# Interface mutations in a nanobody designed against a Pseudoalteromonas DUF3016 protein

The starting design was a 120-residue nanobody (VHH) modelled against loops and strands of a DUF3016 domain-containing protein from Pseudoalteromonas. All structures and binding effects described here were computed, and none was measured.

Target sequence: MKCLHVITLVCLSPLAALAGEANVTWRDFNDYRDVVPANESKAGYHKRIASQFEKHLSKLMAKAPDGYQLNITFDDIDLAGDVRFSMHDIRIVKPIFFPRLKISYTLTDNNGAIVAQAQEKVLKDLSFMDRVRTGRDSEFYYDKRLLSAWYKNEIAAKEQG

Starting nanobody: ELQLVESGGGLVQAGGSLTVSCAASGRIFRIDWMGWSRQAPGKERELVAGIDEDGDTVYADTVKGRFTISRDNAKNTLYLQMNSLKPEDTAMYYCAAKVRDSRGRNYLYWGQGTQVTVSG

Co-folded model of the target and the binder:
């Protein structure tokens, strides 16, 4: 039996610095105030909401210090706009259809210590159409902006400990 | 079904005051939001004031400081107190409510409107 010994020197580079992470928990989407699709299936629409909100929160946490974790539950969702009950159902965005989210969360630092938390915190923007849109065409723009404003005002400051 | 009936409109002189009201009746599971919109001839309907389930309010810039929205939950009645009225406030005023049914679905209901005319 001939043993061929090839010693491959594996250079272990340092692991890239890990950004903060967001971990999202969803309720049954059928229990949310308004996540009603216009001309598509519920399952497809709800999956897209989950994907878009998770991606947005991950993007916000990418700037957080390494090891920081945001564990967040969406206790309720009322998307900006409302599905118009006309011949061609569409989601109409008007000032009376303001976005409202209810969230419960815990932010932990790289040692696992809680640096921010809330239970059933309501985020809403009754004046959401009074400000000029600064983003282009993204689906769920006003809802994502509400999350970004919350993050900037309540979470980012706690990361600067 | 939910019915919204506005009242209290009329003719008033510039600088005067007027209160319009909106009585909500029928099957109501939960009212998430109520508000007033108005439409002048040849213009689009615009939000004037709103009040949500928590009592938080919003006002159009053109009425801020002059109009006050309030709600009487015991009577299921929405009010809009309009002070320092101007001719540009002349419009049909519509009550609106965002209501959830027992399945949690949101619906928007509108009243028939009440005319407010400001002379002078």
């Amino acid at each position: 039996m001939k043993c061929l010994h090839v010693i491959t020197l594996v250079c272990l580079s340092p692991l890239a610095a890990l950004a903060g992470e967001a971990n999202v928990t969803w309720r049954d989407f059928n229990d949310y105030r308004d996540v009603v699709p216009a001309n598509e299936s519920k399952a497809g629409y709800h999956k897209r909401i989950a994907s878009q909100f998770e991606k947005h929160l991950s993007k916000l946490m990418a700037k957080a210090p390494d090891g920081y974790q945001l564990n967040i539950t969406f206790d309720d969702i009322d998307l900006a706009g409302d599905v118009r009950f006309s011949m061609h159902d569409i989601r109409i965005v008007k000032p009376i259809f303001f976005p409202r989210l209810k969230i419960s969360y815990t932010l932990t630092d790289n040692n696992g210590a809680i640096v921010a938390q809330a239970q059933e915190k309501v985020l809403k923007d009754l004046s959401f159409m009074d400000r000029v849109r600064t983003g282009r065409d993204s689906e769920f723009y006003y809802d994502k902006r509400l999350l970004s404003a919350w993050y900037k005002n309540e979470i980012a400051a706690k990361e600067q400990g | 079904e939910l019915q919204l009936v506005e009242s209290g409109g009329g003719l008033v002189q510039a600088g005067g005051s007027l209160t319009v009201s909106c009585a909500a009746s029928g099957r109501i599971f939960r009212i998430d939001w109520m508000g007033w919109s108005r439409q002048a001839p040849g213009k689009e309907r615009e939000l004037v004031a709103g009040i949500d389930e928590d009592g938080d309010t919003v006002y159009a810039d053109t009425v801020k400081g002059r109009f006050t929205i309030s709600r009487d939950n015991a009577k299921n009645t929405l009010y809009l107190q309009m002070n320092s009225l101007k001719p540009e406030d002349t419009a049909m005023y519509y009550c609106a409510a965002k209501v959830r049914d027992s399945r949690g679905r949101n619906y928007l209901y509108w009243g028939q409107g009440t005319q407010v005319t400001v002379s002078g």

Residues are numbered sequentially along each chain, not by an antibody scheme. Acidic side chains in CDR1 and CDR2 faced target Arg33, Arg100 and Lys124, while binder Trp33, Leu47 and Leu108 covered a hydrophobic stretch from target Pro95 to Phe98. Each variant was made from, and compared with, the best design so far, called the template.

## 1. D32L

Binder Asp32, in CDR1, formed a salt bridge with target Arg33 but lay near the like charge of target Asp78. With leucine there, predicted binding was reduced. No reliable pose emerged, but losing the bridge may have cost more than relieving the repulsion gained.

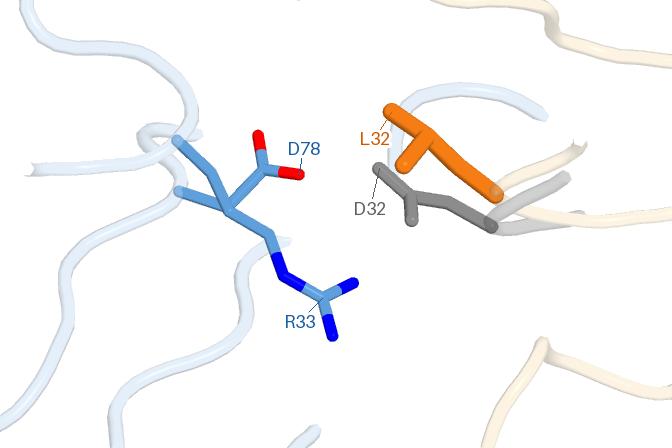
D32L beside target Arg33 and Asp78, with the old side chain in gray, the new one in orange and target residues in blue. The close-ups each come from a single predicted structure, whose polar contacts are dashed; the text follows the consensus of the predictions, so the two can differ.

## 2. E53D

Binder Glu53, in CDR2, also paired with target Arg33. Predicted affinity fell on changing it to aspartate, and the complex could not be modelled with confidence. Aspartate keeps the charge but is one methylene shorter, suggesting that reach mattered.

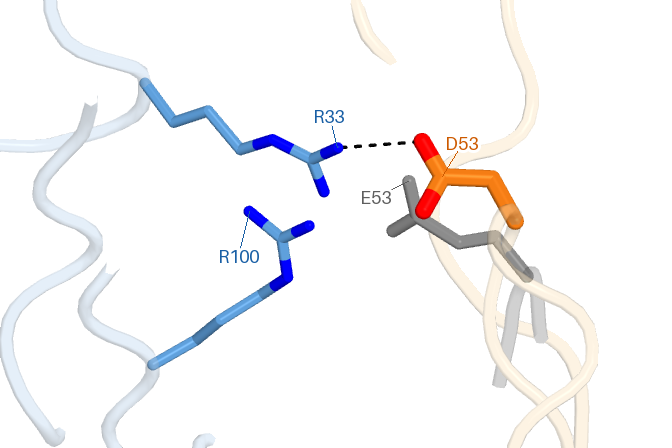
E53D with target Arg33 and Arg100.

## 3. D56Y

Asp56 of CDR2 rested against target Lys124 and formed a salt bridge with it. Computed binding went down sharply with tyrosine. The pose was uncertain, though a bulky neutral ring would presumably be a poor substitute for the charge pair.

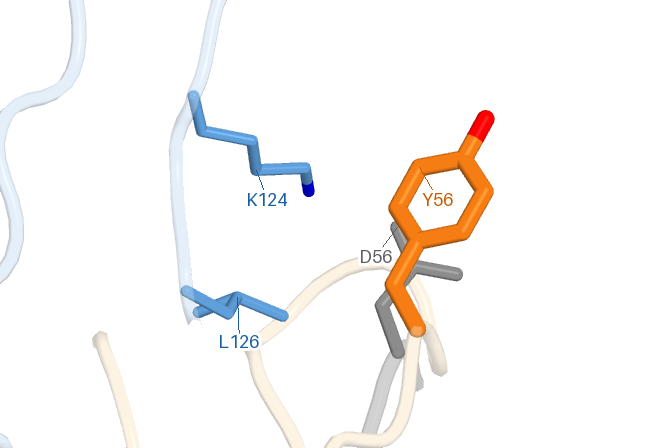
D56Y with target Lys124 and Leu126.

## 4. D32I

Isoleucine replaced binder Asp32, which bridged to target Arg33 near target Asp78. Predicted binding was greatly reduced, with no dependable pose. Like leucine, isoleucine offers arginine no opposite charge, the likely shortcoming of both.

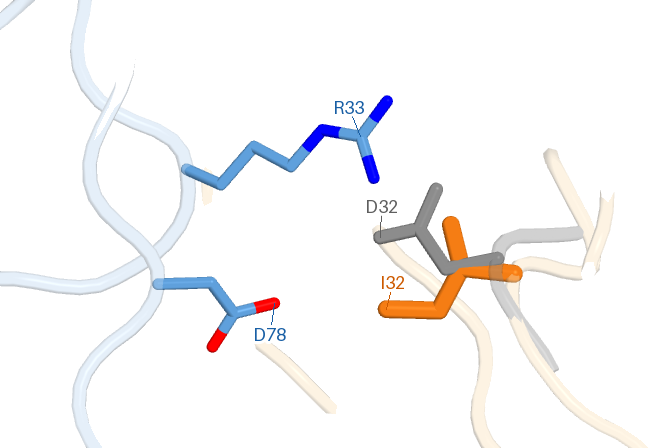
D32I with target Arg33 and Asp78.

## 5. E53L

Binder Glu53, a salt-bridge partner of target Arg33, became leucine. Predicted affinity fell steeply. The nanobody's placement was unresolved, plausibly because an aliphatic side chain could not anchor CDR2 to this basic patch.

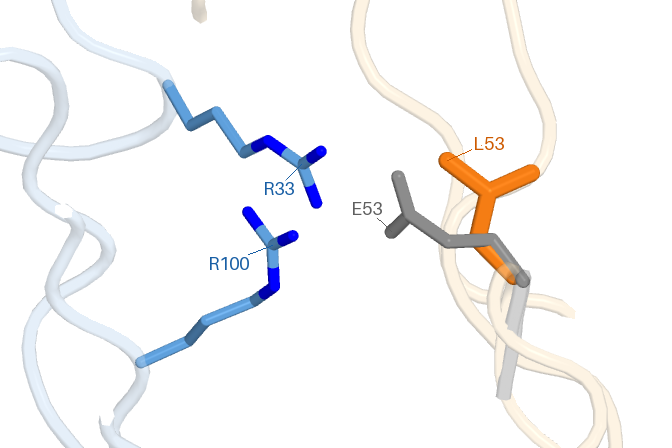
E53L laid onto the template's pose, with target Arg33 and Arg100.

## 6. E53W

The same glutamate facing target Arg33 was changed to tryptophan. Computed binding went down by a wide margin, again without a trustworthy pose. An indole can stack against arginine, but that apparently did not replace the salt bridge here.

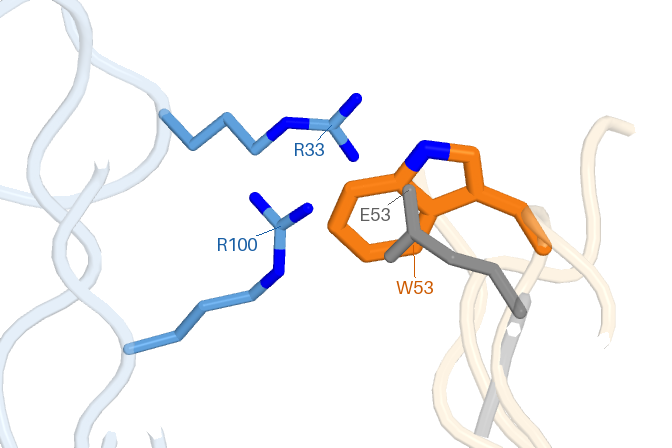
E53W with target Arg33 and Arg100.

## 7. G104K

Gly104, in CDR3, made only glancing contact with target Tyr32 and Arg33. With lysine, predicted affinity rose substantially, and this variant became the template. Lys104 lay against target Asp31 and hydrogen-bonded to its backbone. The long side chain probably gave CDR3 a new foothold, although the pose also shifted, so the benefit may not have been purely local.

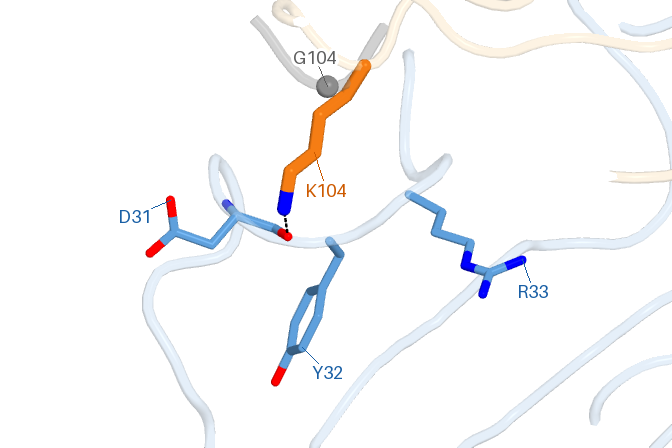
G104K with target Asp31, Tyr32 and Arg33.

## 8. D56R

Arginine replaced binder Asp56, which was packed and charge-paired with target Lys124. Predicted binding was severely reduced, and no pose was well defined. Arginine would be expected to repel the lysine, and together with the tyrosine result this suggested a need for an acid here.

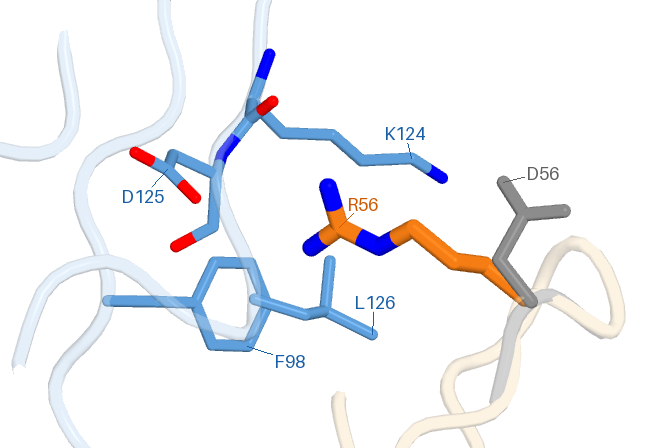
D56R laid onto the template's pose, with target Phe98, Lys124, Asp125 and Leu126.

## 9. K98L

Lys98 of CDR3 formed a salt bridge with target Asp78 and leaned on target Phe97. Computed binding went down with leucine. Leu98 kept the Phe97 contact but lost the bridge, and binder Asp32 also lost its bridge to target Arg33. New hydrogen bonds, from binder Lys104 to the backbone of target Asn30 and Tyr32 and from binder Asn106 to target Asp82, apparently did not compensate.

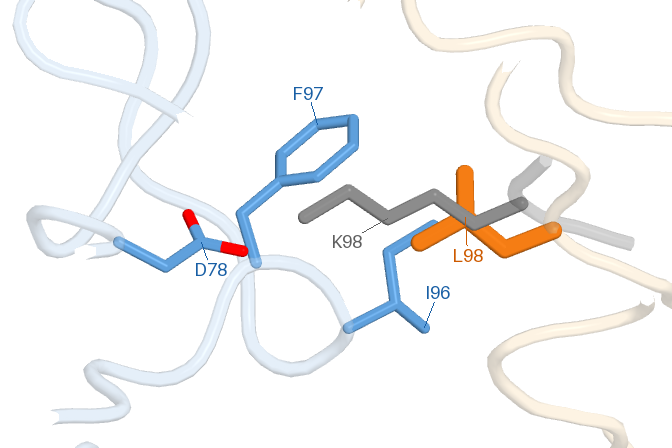
K98L with target Asp78, Ile96 and Phe97.

## 10. E53D

Binder Glu53, still paired with target Arg33, was shortened to aspartate, now alongside Lys104. Predicted affinity fell markedly. Asp53 kept the bridge, but binder Asp32 no longer paired with target Arg33 or lay near target Asp78. Binder Lys104 traded its packing against target Asp31 for a hydrogen bond to the backbone of target Asn30, and binder Asn106 bonded to target Asp82. The shorter acid may have prevented Arg33 from engaging both carboxylates at once.

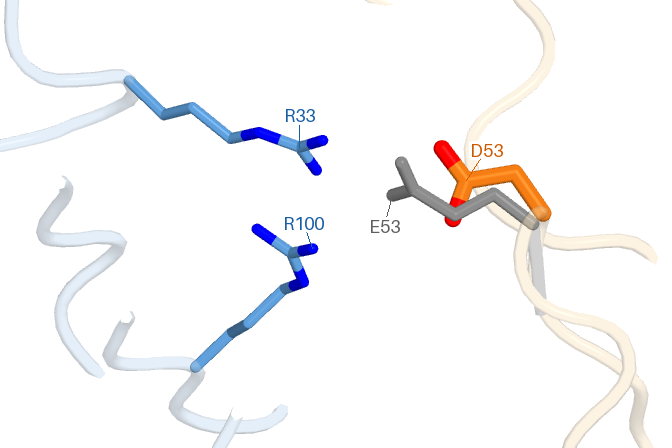
E53D with target Arg33 and Arg100.

## 11. D32S

Serine took the place of binder Asp32, the partner of target Arg33 and neighbor of target Asp78. Predicted binding was strongly reduced. Ser32 made no persistent contact with the target. Since small polar and larger hydrophobic replacements all lost ground, the charge itself was probably what counted.

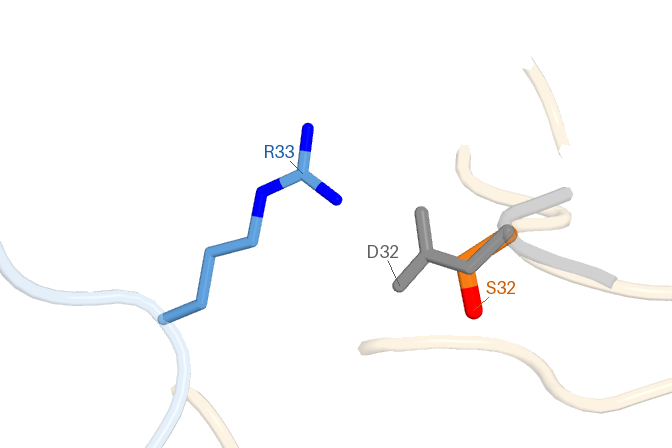
D32S with target Arg33.

## 12. W33F

Trp33 of CDR1 sat against target Ile96 and Phe98. Computed binding went up with phenylalanine, and the mutation joined G104K in the template. Phe33 retained both contacts and added target Leu126, while binder Asn106 gained a hydrogen bond to target Asp82. The smaller ring may have settled more closely into this hydrophobic patch.

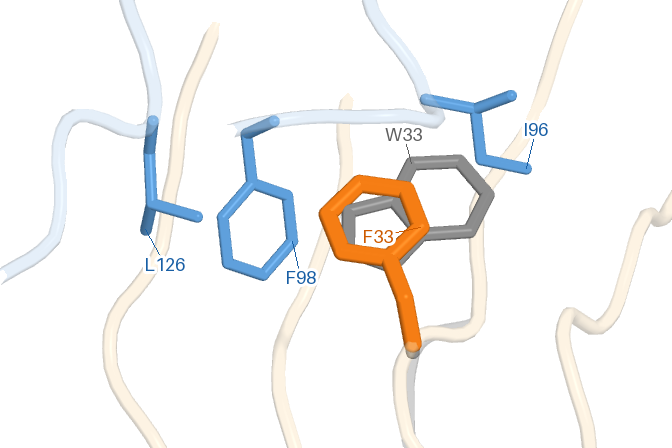
W33F with target Ile96, Phe98 and Leu126.

## 13. V58Y

In this template, Val58 of CDR2 touched only target Leu126. Predicted binding was improved by tyrosine, which was also carried forward. Tyr58 extended across target Leu126, Ser127 and Asp130 and hydrogen-bonded to Asp130. The broader surface and the hydroxyl likely both helped.

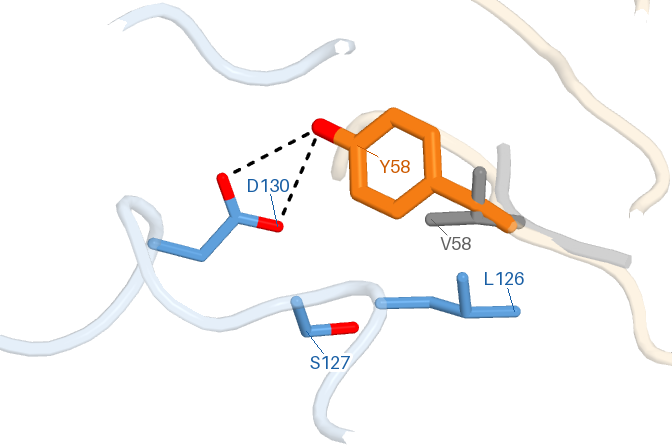
V58Y with target Leu126, Ser127 and Asp130.

## 14. E53D

Binder Glu53 now bridged to both Arg33 and Arg100 of the target. With aspartate, predicted affinity fell sharply. Asp53 reached only Arg33, binder Asp32 lost its own bridge to that arginine, and binder Leu108 left target Phe97. Binder Lys104 gained hydrogen bonds to the backbone of target Asn30 and Tyr32, but glutamate's length again seemed necessary to hold the charge network together.

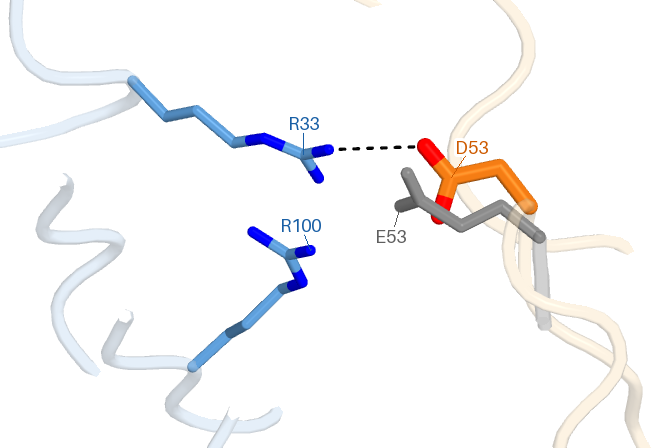
E53D with target Arg33 and Arg100.

## 15. K104H

Histidine replaced binder Lys104, which contacted target Asp31 and hydrogen-bonded to its backbone. Predicted binding was essentially unchanged, and the template kept lysine. His104 lay against target Tyr32 and Arg33 instead, while binder Leu108 lost contact with target Phe97. The two arrangements appeared to be of similar value.

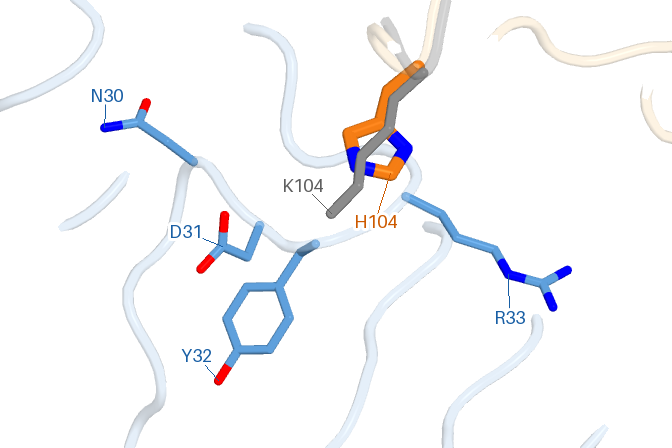
K104H with target Asn30, Asp31, Tyr32 and Arg33.

## 16. Y59K

Tyr59 of CDR2, which had no lasting target contact, became lysine. Computed binding stayed about level, and tyrosine was retained. Lys59 did not engage the target either, which probably explains the indifference.

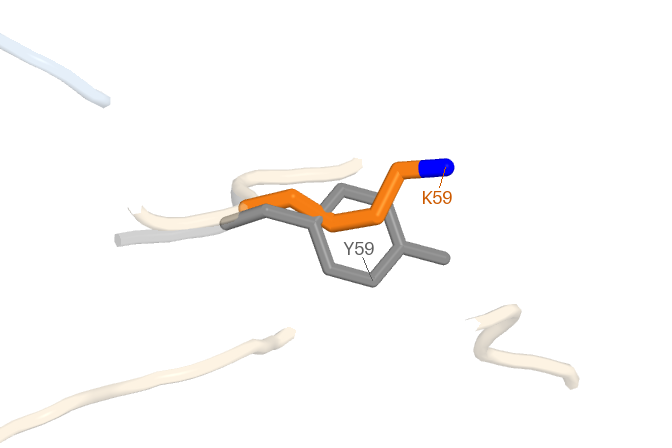
Y59K, with no target residue close enough to be drawn.

## The final design and what the target favors

The best design carried W33F+V58Y+G104K. Its interface was confidently modelled, and its predicted affinity was far above that of the starting nanobody.

Final nanobody: ELQLVESGGGLVQAGGSLTVSCAASGRIFRIDFMGWSRQAPGKERELVAGIDEDGDTYYADTVKGRFTISRDNAKNTLYLQMNSLKPEDTAMYYCAAKVRDSRKRNYLYWGQGTQVTVSG

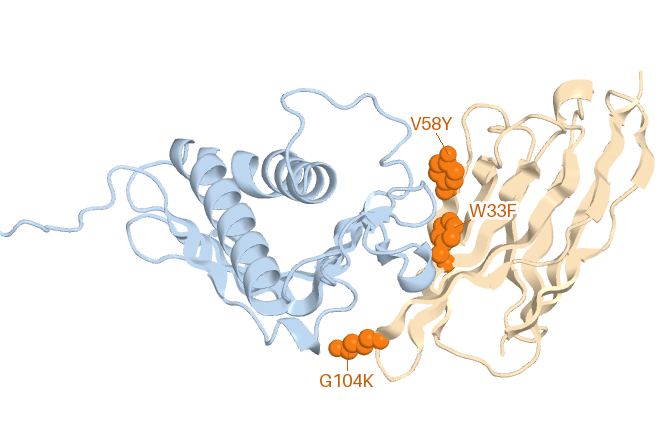
The final complex, with the target in pale blue, the binder in pale orange and side chains that differ from the start as orange spheres.

The predictions favored an acidic binder surface opposite target Arg33, Arg100 and Lys124, with aspartate at binder positions 32 and 56 and the longer glutamate at 53. Binder Asp52 and Asp54 joined this network but were not varied. Lysine was preferred to leucine at binder position 98, where it could both pair with target Asp78 and touch target Phe97.

Around these charges, the models favored a compact aromatic ring at binder position 33 for target Ile96, Phe98 and Leu126, and tyrosine at 58 to reach target Asp130. At binder position 104, either lysine or histidine served to engage the target's Asp31 to Arg33 segment, while position 59 appeared to matter little. The changes to avoid, by these predictions, were neutralizing the tested salt-bridging residues, reversing the charge of binder Asp56, and shortening binder Glu53 even with its charge preserved.